Interface mutations in a minibinder designed against dihydrofolate reductase

The target was dihydrofolate reductase from Eubacteriales, the enzyme that reduces dihydrofolate to tetrahydrofolate. The site comprised a lysine-rich helix, neighbouring loops, and adjacent tyrosines at the end of a strand.

Target sequence: MNLIACVDSNWAISNKGEILVSIPADKKLFKELTDGKVVVGDRRTMESIPGGTTLGGRTNIILTSDQNYSYGNAKIVHDMDEAMEELKNYADEDIFVVGGEKVYKEFFPYCERAYITKVDYEYQADAYLENFEESDEWIMTHDSDEWTYYDLEYYFYQYKRR

Starting binder, 76 residues: SKEELLKEVLKLMEELAKKAKKAKEKVNAGKASKKEEKIAQAYDYLKLDIEWMKEGFSTEKEAKNAIKLAKKELSQ

Backbone model:
């Protein structure tokens, strides 16, 4: 599976359930990588990501314990067993894990590739991704030149599991 | 209503894009200052955000933040 995330300088992903920053080029990359593919995340993340549940021919899978939850045309799974059973229907390379923090942790053992947008700023945050730069299990396979959004500097990185 | 809020946000973005358009024209002509280059970037960001708002690809919070950043850049 692929992991896709936008992180700050401390590998933070959100604060009080909200994304830290929205960058147009990052949203464009997210759409390009996930168009026609499968994304899996929690309800809060899936409700906040670009394109919602209806755009781009994307299959959206929402992991929530709420048995009564629905959101557009998204597929709802209620635990990891249901999630993994649903995900058997798709090619591994087409599956993107999009968060939040608990979903990243649950799916992390199954992720082989990561697309990380790294923002050179420290936000107030309460949720974090594993720091791939300190991991023995992950190697950076691509780094970009510096990108800017107003005064904000950021980079597009790719990692692969050893 | 949600539709009225969307129209209001799009109107503000279009107005800000119009204010930034002259700087974009100067960049295209190779005559822009560094300040005008930054304003031209704000024009490009606004045009993209407007497109995404129309397609449902952006939230209200994202749009309000884009307006805030563009206003700051235009006022400098």
């Amino acid at each position: 599976m692929n992991l896709i995330a936008c992180v700050d300088s401390n590998w933070a992903i959100s604060n009080k359930g909200e994304i830290l920053v929205s960058i147009p080029a990052d949203k464009k990359l997210f759409k390009e990588l996930t168009d026609g593919k499968v994304v899996v995340g929690d309800r809060r993340t899936m409700e906040s990501i670009p394109g919602g549940t209806t755009l781009g021919g994307r299959t959206n899978i929402i992991l929530t314990s709420d048995q009564n939850y629905s959101y557009g045309n998204a597929k709802i799974v209620h635990d990891m067993d249901e999630a993994m059973e649903e995900l058997k229907n798709y090619a591994d390379e087409d599956i993107f894990v999009v968060g939040g923090e608990k979903v990243y942790k649950e799916f992390f053992p199954y992720c082989e590739r990561a697309y990380i947008t790294k923002v050179d700023y420290e936000y107030q945050a309460d949720a974090y991704l594993e720091n791939f730069e300190e991991s023995d299990e992950w190697i950076m396979t691509h780094d970009s030149d510096e990108w800017t959004y107003y005064d904000l500097e950021y980079y597009f990185y790719q990692y692969k599991r050893r | 209503s949600k539709e009225e809020l969307l129209k209001e946000v799009l109107k503000l973005m279009e107005e800000l894009a119009k204010k930034a358009k002259k700087a974009k024209e100067k960049v295209n002509a190779g005559k822009a200052s560094k300040k005008e280059e930054k304003i031209a970037q704000a024009y490009d960001y606004l045009k993209l955000d407007i497109e995404w708002m129309k397609e449902g690809f952006s939230t209200e919070k994202e749009a309000k933040n884009a307006i805030k950043l563009a206003k700051k850049e235009l006022s400098q």

All structures and binding outcomes were computed, not measured. In the starting model, binder Ala42, Tyr45, Leu69 and Glu73 gathered around target Tyr149 and Tyr150. Binder Leu48, Trp52, Phe57, Ser58 and Glu62 faced the target helix bearing Pro24, Lys27, Lys28 and Lys31. Each step mutated the incumbent, the best design up to that point.

Step 1. Model output for Y45D/W52V/E62Q/A66H indicated greatly impaired binding. The variant could not be placed reliably. It lacked the Tyr45 ring that lay against the target tyrosines, the Trp52 ring against target Lys27 and Lys28, and the Glu62 charge paired with Lys27, while histidine added bulk near the tyrosines. These effects could not be separated.

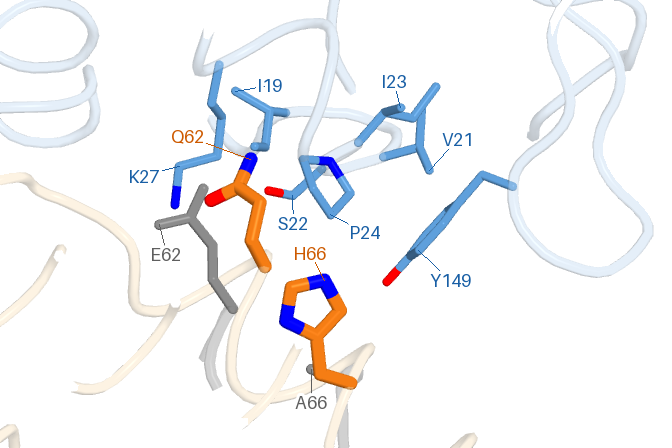
E62Q/A66H overlaid on the earlier pose near target Ser22, Lys27 and Tyr149, with old side chains gray, new ones orange and target residues blue. The close-ups each come from a single predicted structure, whose polar contacts are dashed; the text follows the consensus of the predictions, so the two can differ.

Step 2. In the presence of Y45E/A66D, predicted binding appeared sharply diminished. Binder Tyr45, on helix 2, had hydrogen-bonded to the backbone of target Thr148 and rested on Tyr149 and Tyr150, which binder Ala66 only grazed. Carboxylates are costly to bury and may have suited this aromatic patch poorly, although no dependable structure emerged.

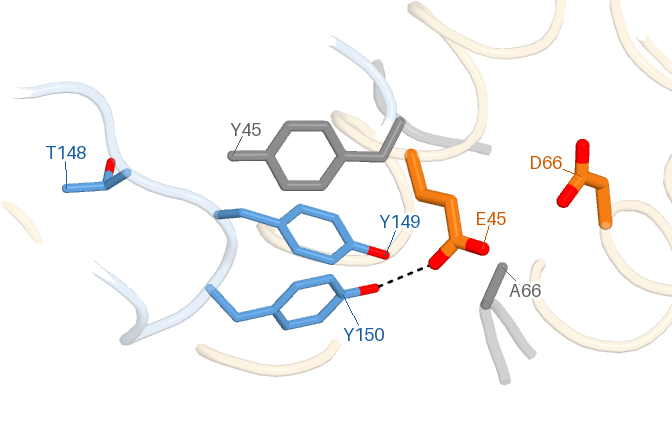
Y45E/A66D beside target Thr148, Tyr149 and Tyr150.

Step 3. The A42S/S58R/E62D/A70F variant was predicted to bind far less tightly than the incumbent. Binder Ser58 and Glu62 had both engaged target Lys27, and the alanines had lain by target Tyr150. Arginine near a lysine could have been repulsive, but the binder's placement was too uncertain to establish a cause.

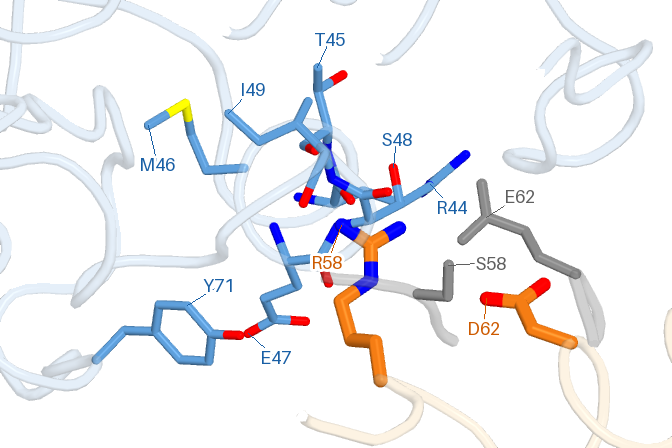
S58R/E62D overlaid on the earlier pose, with target Arg44 through Ile49 and Tyr71.

Step 4. The effect of F57Y/K61R/L69M/A70Y was a large drop in computed affinity. No binding mode was well defined. Tyrosine added a hydroxyl where binder Phe57 had nestled among target Lys31, Pro50, Gly51 and Leu55, and the mutations at 69 and 70 reshaped the surface facing target Tyr150. Either might have spoiled the fit; binder Lys61 had only brushed target Glu18.

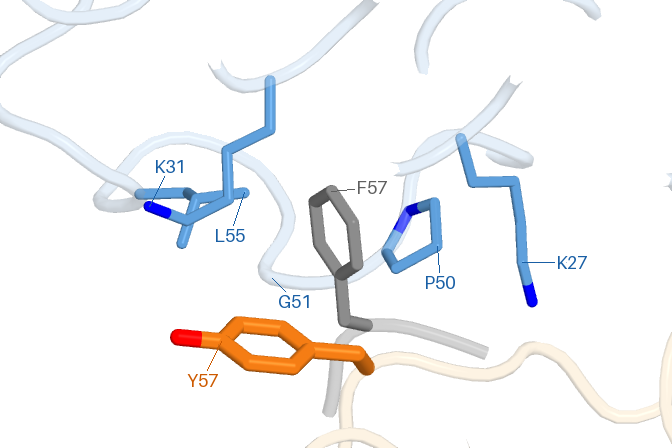
F57Y with target Lys27, Lys31, Pro50, Gly51 and Leu55.

Step 5. Model output for S1G/E55D showed severely impaired binding. The complex lost its defined arrangement, yet binder Ser1 had made no persistent contact and Glu55 had scarcely reached target Leu55. The contacts did not explain this result.

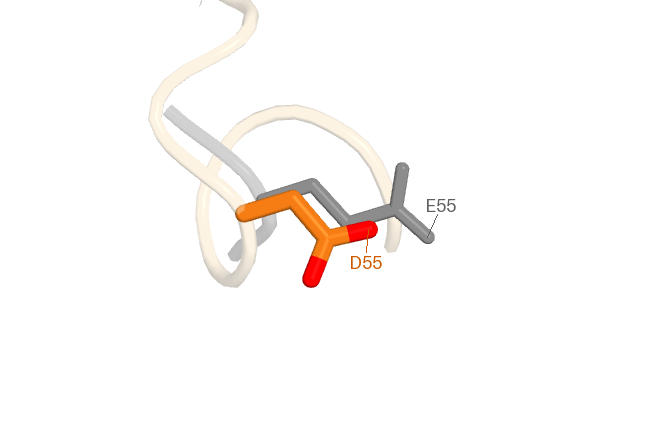
E55D, with no target residue near enough to be drawn.

Step 6. With A66Q/L69Y present, modelled binding appeared diminished. Both mutations enlarged helix 3 side chains facing target Tyr149 and Tyr150, where binder Leu69 already made nonpolar contact. Crowding was a plausible cause, but there was no trustworthy structure in which to check it.

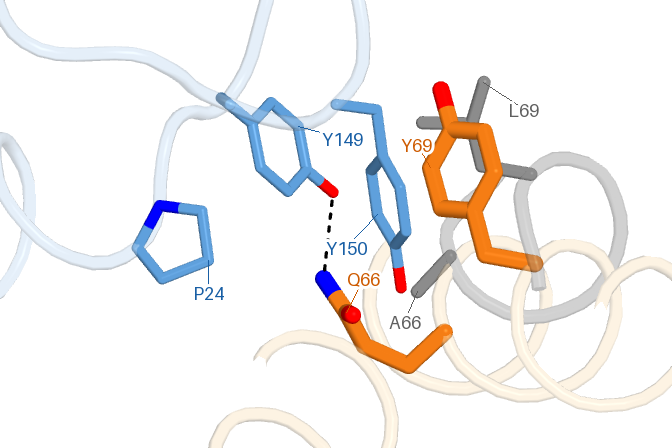
A66Q/L69Y near target Pro24, Tyr149 and Tyr150.

Step 7. The complex with the W52D/F57M/K64L/A66E variant was predicted to be less tight than the incumbent's. Binder Asp52 replaced tryptophan packing with a salt bridge to target Lys27. Met57 kept the phenylalanine's contacts except target Pro50, Glu66 hydrogen-bonded to the target tyrosines, and position 64 stayed off the interface. Binder Tyr45 reached target Pro24, while Ser58 lost its hydrogen bond to Lys27. The new polar contacts may not have repaid the cost of stripping water from the added carboxylates.

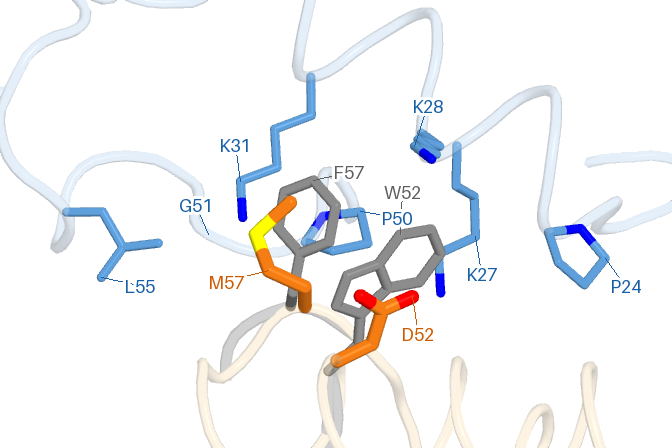
W52D/F57M with target Pro24, Lys27, Lys28, Lys31 and Leu55.

Step 8. W52V/F57M greatly raised predicted affinity. Binder Val52 lay against target Pro24 and Lys27, where tryptophan had covered Lys27 and Lys28. Met57, in the loop after helix 2, kept the backbone hydrogen bond to target Lys27 and contact with Lys31, but left Pro50, Gly51 and Leu55. Binder Tyr45 gained packing and a hydrogen bond with target Thr148, and binder Asp49 met Pro24, while Ala42 and Ser58 lost their contacts. Smaller nonpolar side chains may have let helix 2 settle better, though neither mutation was tested alone. Both were carried forward.

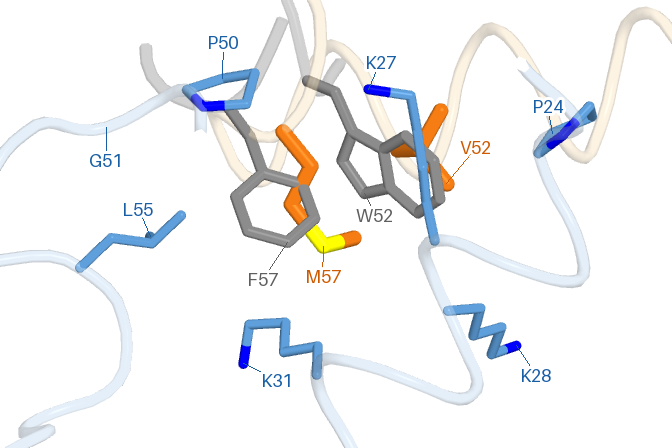
W52V/F57M with target Pro24, Lys27, Lys28, Lys31 and Leu55.

Step 9. Model output for V27A/D49E/E55D/A66N indicated improved binding. The longer acid at binder position 49 gave up target Tyr149 and formed a salt bridge with Lys27. Asn66 settled against the target tyrosines and hydrogen-bonded to Tyr150, as a small neutral amide can without burying a charge. Asp55 contacted target Lys31, and binder position 27 remained off the interface. Binder Ala42 regained Tyr150, Tyr45 bonded to its backbone, and Val52 moved from target Pro24 to Lys28; Met57 lost its backbone bond and Leu69 its contact with Tyr149. Glu49 and Asn66 were plausible contributors, but neither was isolated. This variant became the incumbent.

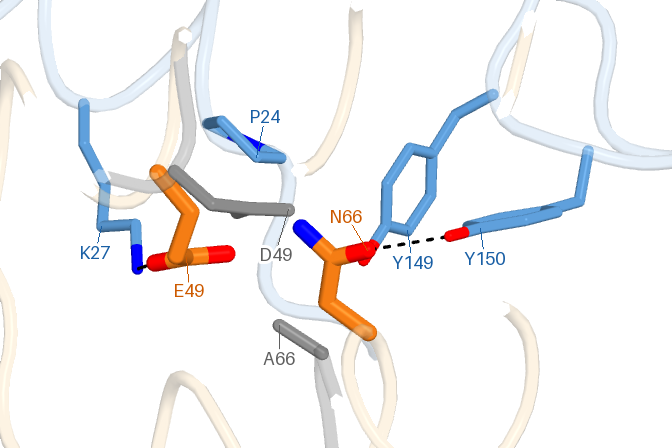
D49E/A66N with target Pro24, Lys27, Tyr149 and Tyr150.

Step 10. In the presence of L48E/G56D, computed binding appeared much diminished. Binder Leu48 had covered target Pro24 and Ala25, which glutamate hardly reached. Asp56 formed a main-chain hydrogen bond with target Gly51, but binder Thr59 lost target Pro50. The forfeited nonpolar contact probably outweighed the new bond.

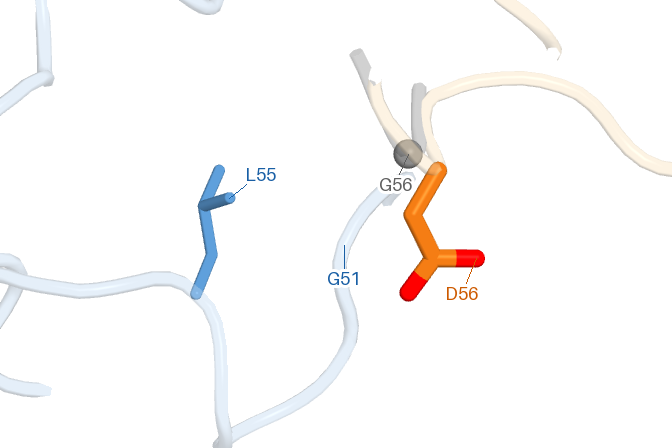
G56D beside target Gly51 and Leu55.

Step 11. The A42L/L48R/V52L/L69A variant was expected to bind far less tightly than the incumbent. Its position on the target was unresolved. The mutations put a charge opposite nonpolar target Pro24 and Ala25, enlarged binder positions 42 and 52, and trimmed the leucine lying on target Tyr150. Any of these could have disturbed the packing.

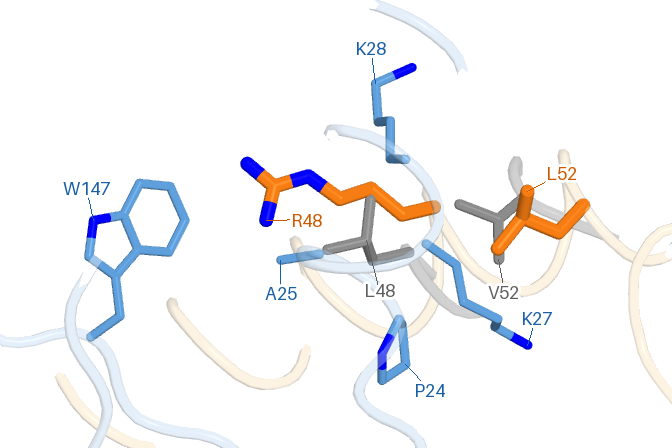
L48R/V52L near target Pro24, Ala25, Lys27, Lys28 and Trp147.

Step 12. Y45E/D55E lowered predicted affinity steeply. No reliable complex was obtained. Binder Tyr45 had packed along target Thr148 to Tyr150 and hydrogen-bonded at both ends, whereas D55E merely restored the starting residue near target Lys31. As in step 2, loss of the tyrosine was a likely cause.

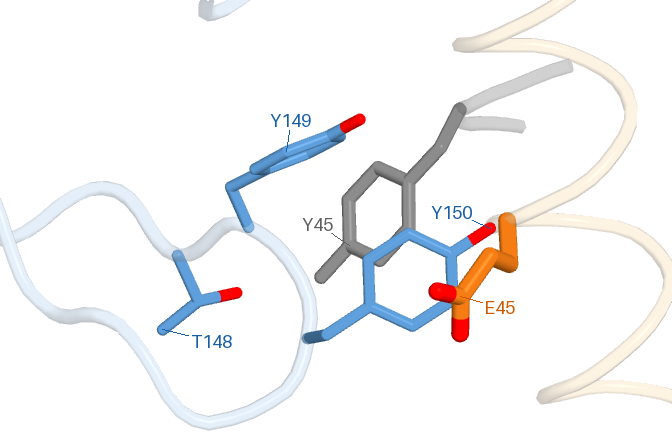
Y45E overlaid on the earlier pose, with target Thr148, Tyr149 and Tyr150.

Step 13. Model output for G56M/N66V showed strongly impaired binding. Valine could not supply the side-chain hydrogen bond from binder Asn66 to target Tyr150, and replacing Gly56 may have strained or crowded the binder loop near target Gly51. Both remained conjectures, as the variant's orientation was uncertain.

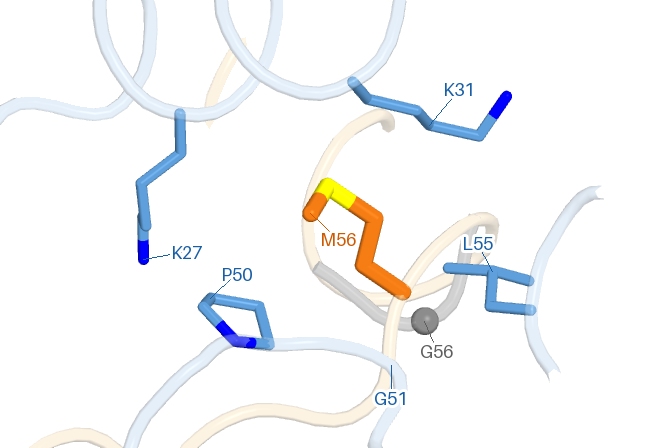
G56M with target Lys27, Lys31, Pro50, Gly51 and Leu55.

Step 14. With Y45F/L48Q/D55H/A70V present, predicted binding appeared greatly diminished. The model settled on no clear arrangement. Phenylalanine kept the ring of binder Tyr45 but lacked its hydrogen-bonding hydroxyl. That loss could not be judged alone, since Gln48 brought polarity to target Pro24, His55 removed an acid near target Lys31, and Val70 added bulk by target Tyr150.

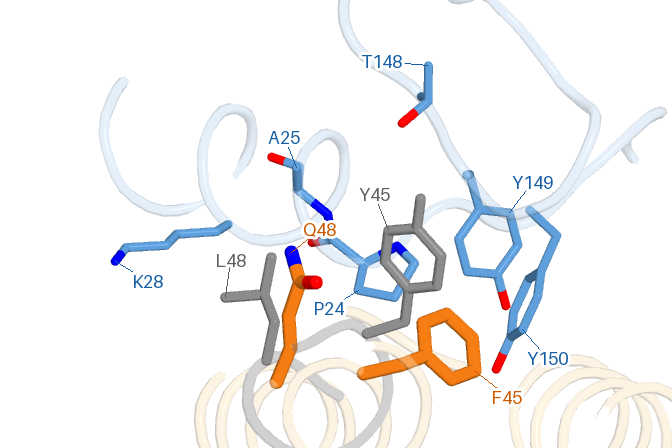
Y45F/L48Q overlaid on the earlier pose, with target Pro24, Ala25, Lys28 and Thr148 through Tyr150.

Step 15. The modelled complex with K38R/L69F/A70S/E73S was far less tight than the incumbent's. Binder Arg38 formed a salt bridge with target Asp151, Phe69 met both target tyrosines, Ser70 hydrogen-bonded to Tyr150, and Ser73 stayed against it. However, binder Tyr45 lost packing and a hydrogen bond with target Thr148, and Glu49 left target Pro24. The new contacts may have displaced more valuable ones on helix 2.

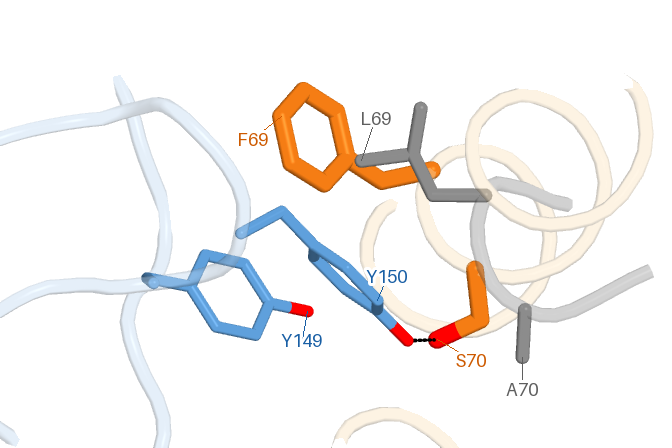
L69F/A70S beside target Tyr149 and Tyr150.

Step 16. E49D/E62D left computed affinity about unchanged, and the incumbent was retained. Binder Asp49 exchanged target Pro24 and Lys27 for packing and a hydrogen bond with Tyr149. Asp62 kept the salt bridge to Lys27 and hydrogen-bonded to target Ser22. Binder Met57 recovered its backbone bond, while Tyr45 lost its bond to the backbone of target Thr148. Gains and losses apparently balanced.

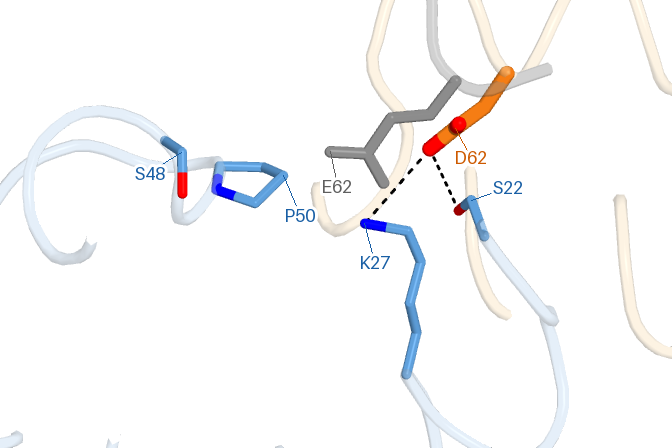
E62D with target Ser22, Lys27, Ser48 and Pro50.

Step 17. Model output for A42G/L69F indicated heavily impaired binding. Glycine, which also tends to destabilize helices, nearly abolished the contact of binder position 42 with target Tyr150. Phe69 again reached target Tyr149, but binder Asn66 lost that residue, Glu49 lost its salt bridge, and Glu73 approached the like charge of target Asp151. As in step 15, the larger ring may have shifted the interface.

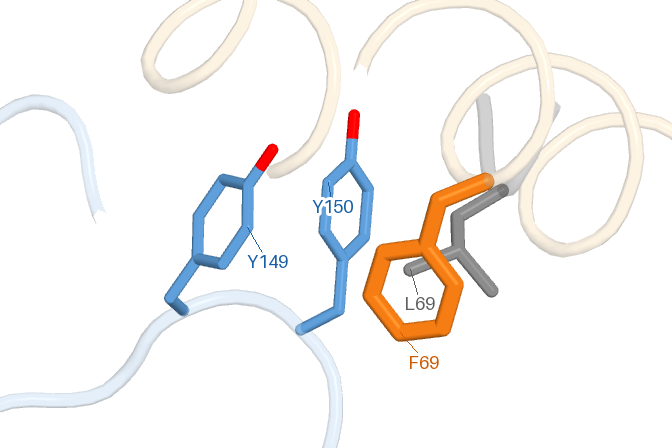
L69F beside target Tyr149 and Tyr150.

Step 18. In the presence of E49D/E51T/D55T/S58G, modelled binding appeared sharply diminished. Binder Glu49 and Ser58 had engaged target Lys27, Glu51 had paired with Lys28, and Asp55 had rested on Lys31. The variant bound in a different orientation, with Asp49 unfavourably near target Glu32 and the other new residues making only glancing contact. This suggested that the polar groups facing the lysines together helped to position the binder.

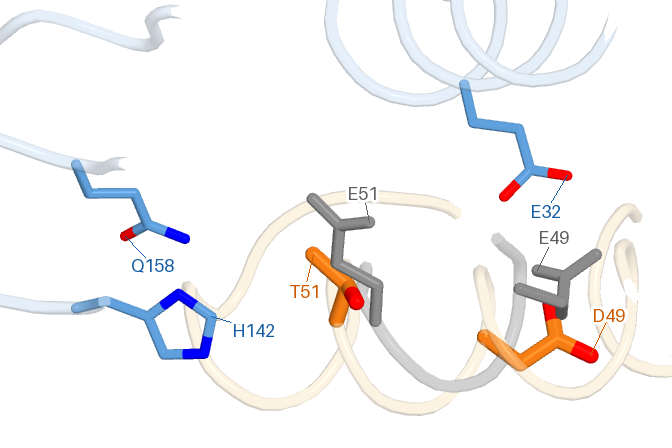
E49D/E51T with the old binder overlaid on the new pose, near target Glu32, His142 and Gln158.

The best design was that of step 9, which carried V27A/D49E/W52V/E55D/F57M/A66N. Its interface was confidently modelled, and it was predicted to bind far better than the starting binder.

Final sequence: SKEELLKEVLKLMEELAKKAKKAKEKANAGKASKKEEKIAQAYDYLKLEIEVMKDGMSTEKEAKNNIKLAKKELSQ

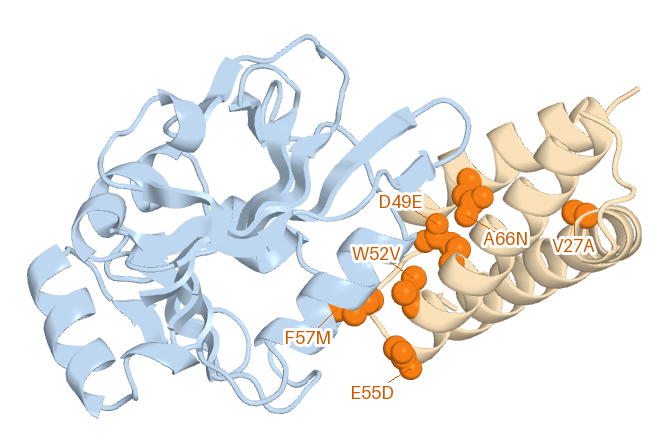
The final complex, with the target pale blue, the binder pale orange and side chains that differ from the start as orange spheres.

Against target Thr148 to Tyr150, the predictions favored a tyrosine at binder position 45, offering both a ring and a hydroxyl, supported by a small Ala42, a neutral amide at 66 and an aliphatic Leu69, with Ala70 and Glu73 alongside. Against the target helix, they favored nonpolar Leu48 on Pro24 and Ala25, and the combination of compact Val52 and flexible Met57 over the original aromatics. They also favored acids at binder positions 49, 51, 55 and 62, with the Ser58 hydroxyl, facing target Lys27, Lys28 and Lys31; aspartates at 49 and 62 together served about as well as glutamates.

The predictions disfavored variants that replaced binder Tyr45, made position 48 polar or charged, substituted Gly56, put aromatic rings at 69 or 70, or removed acids facing the lysines. Because every step combined mutations, these preferences were inferences, best supported where they recurred, at positions 45, 48 and 69.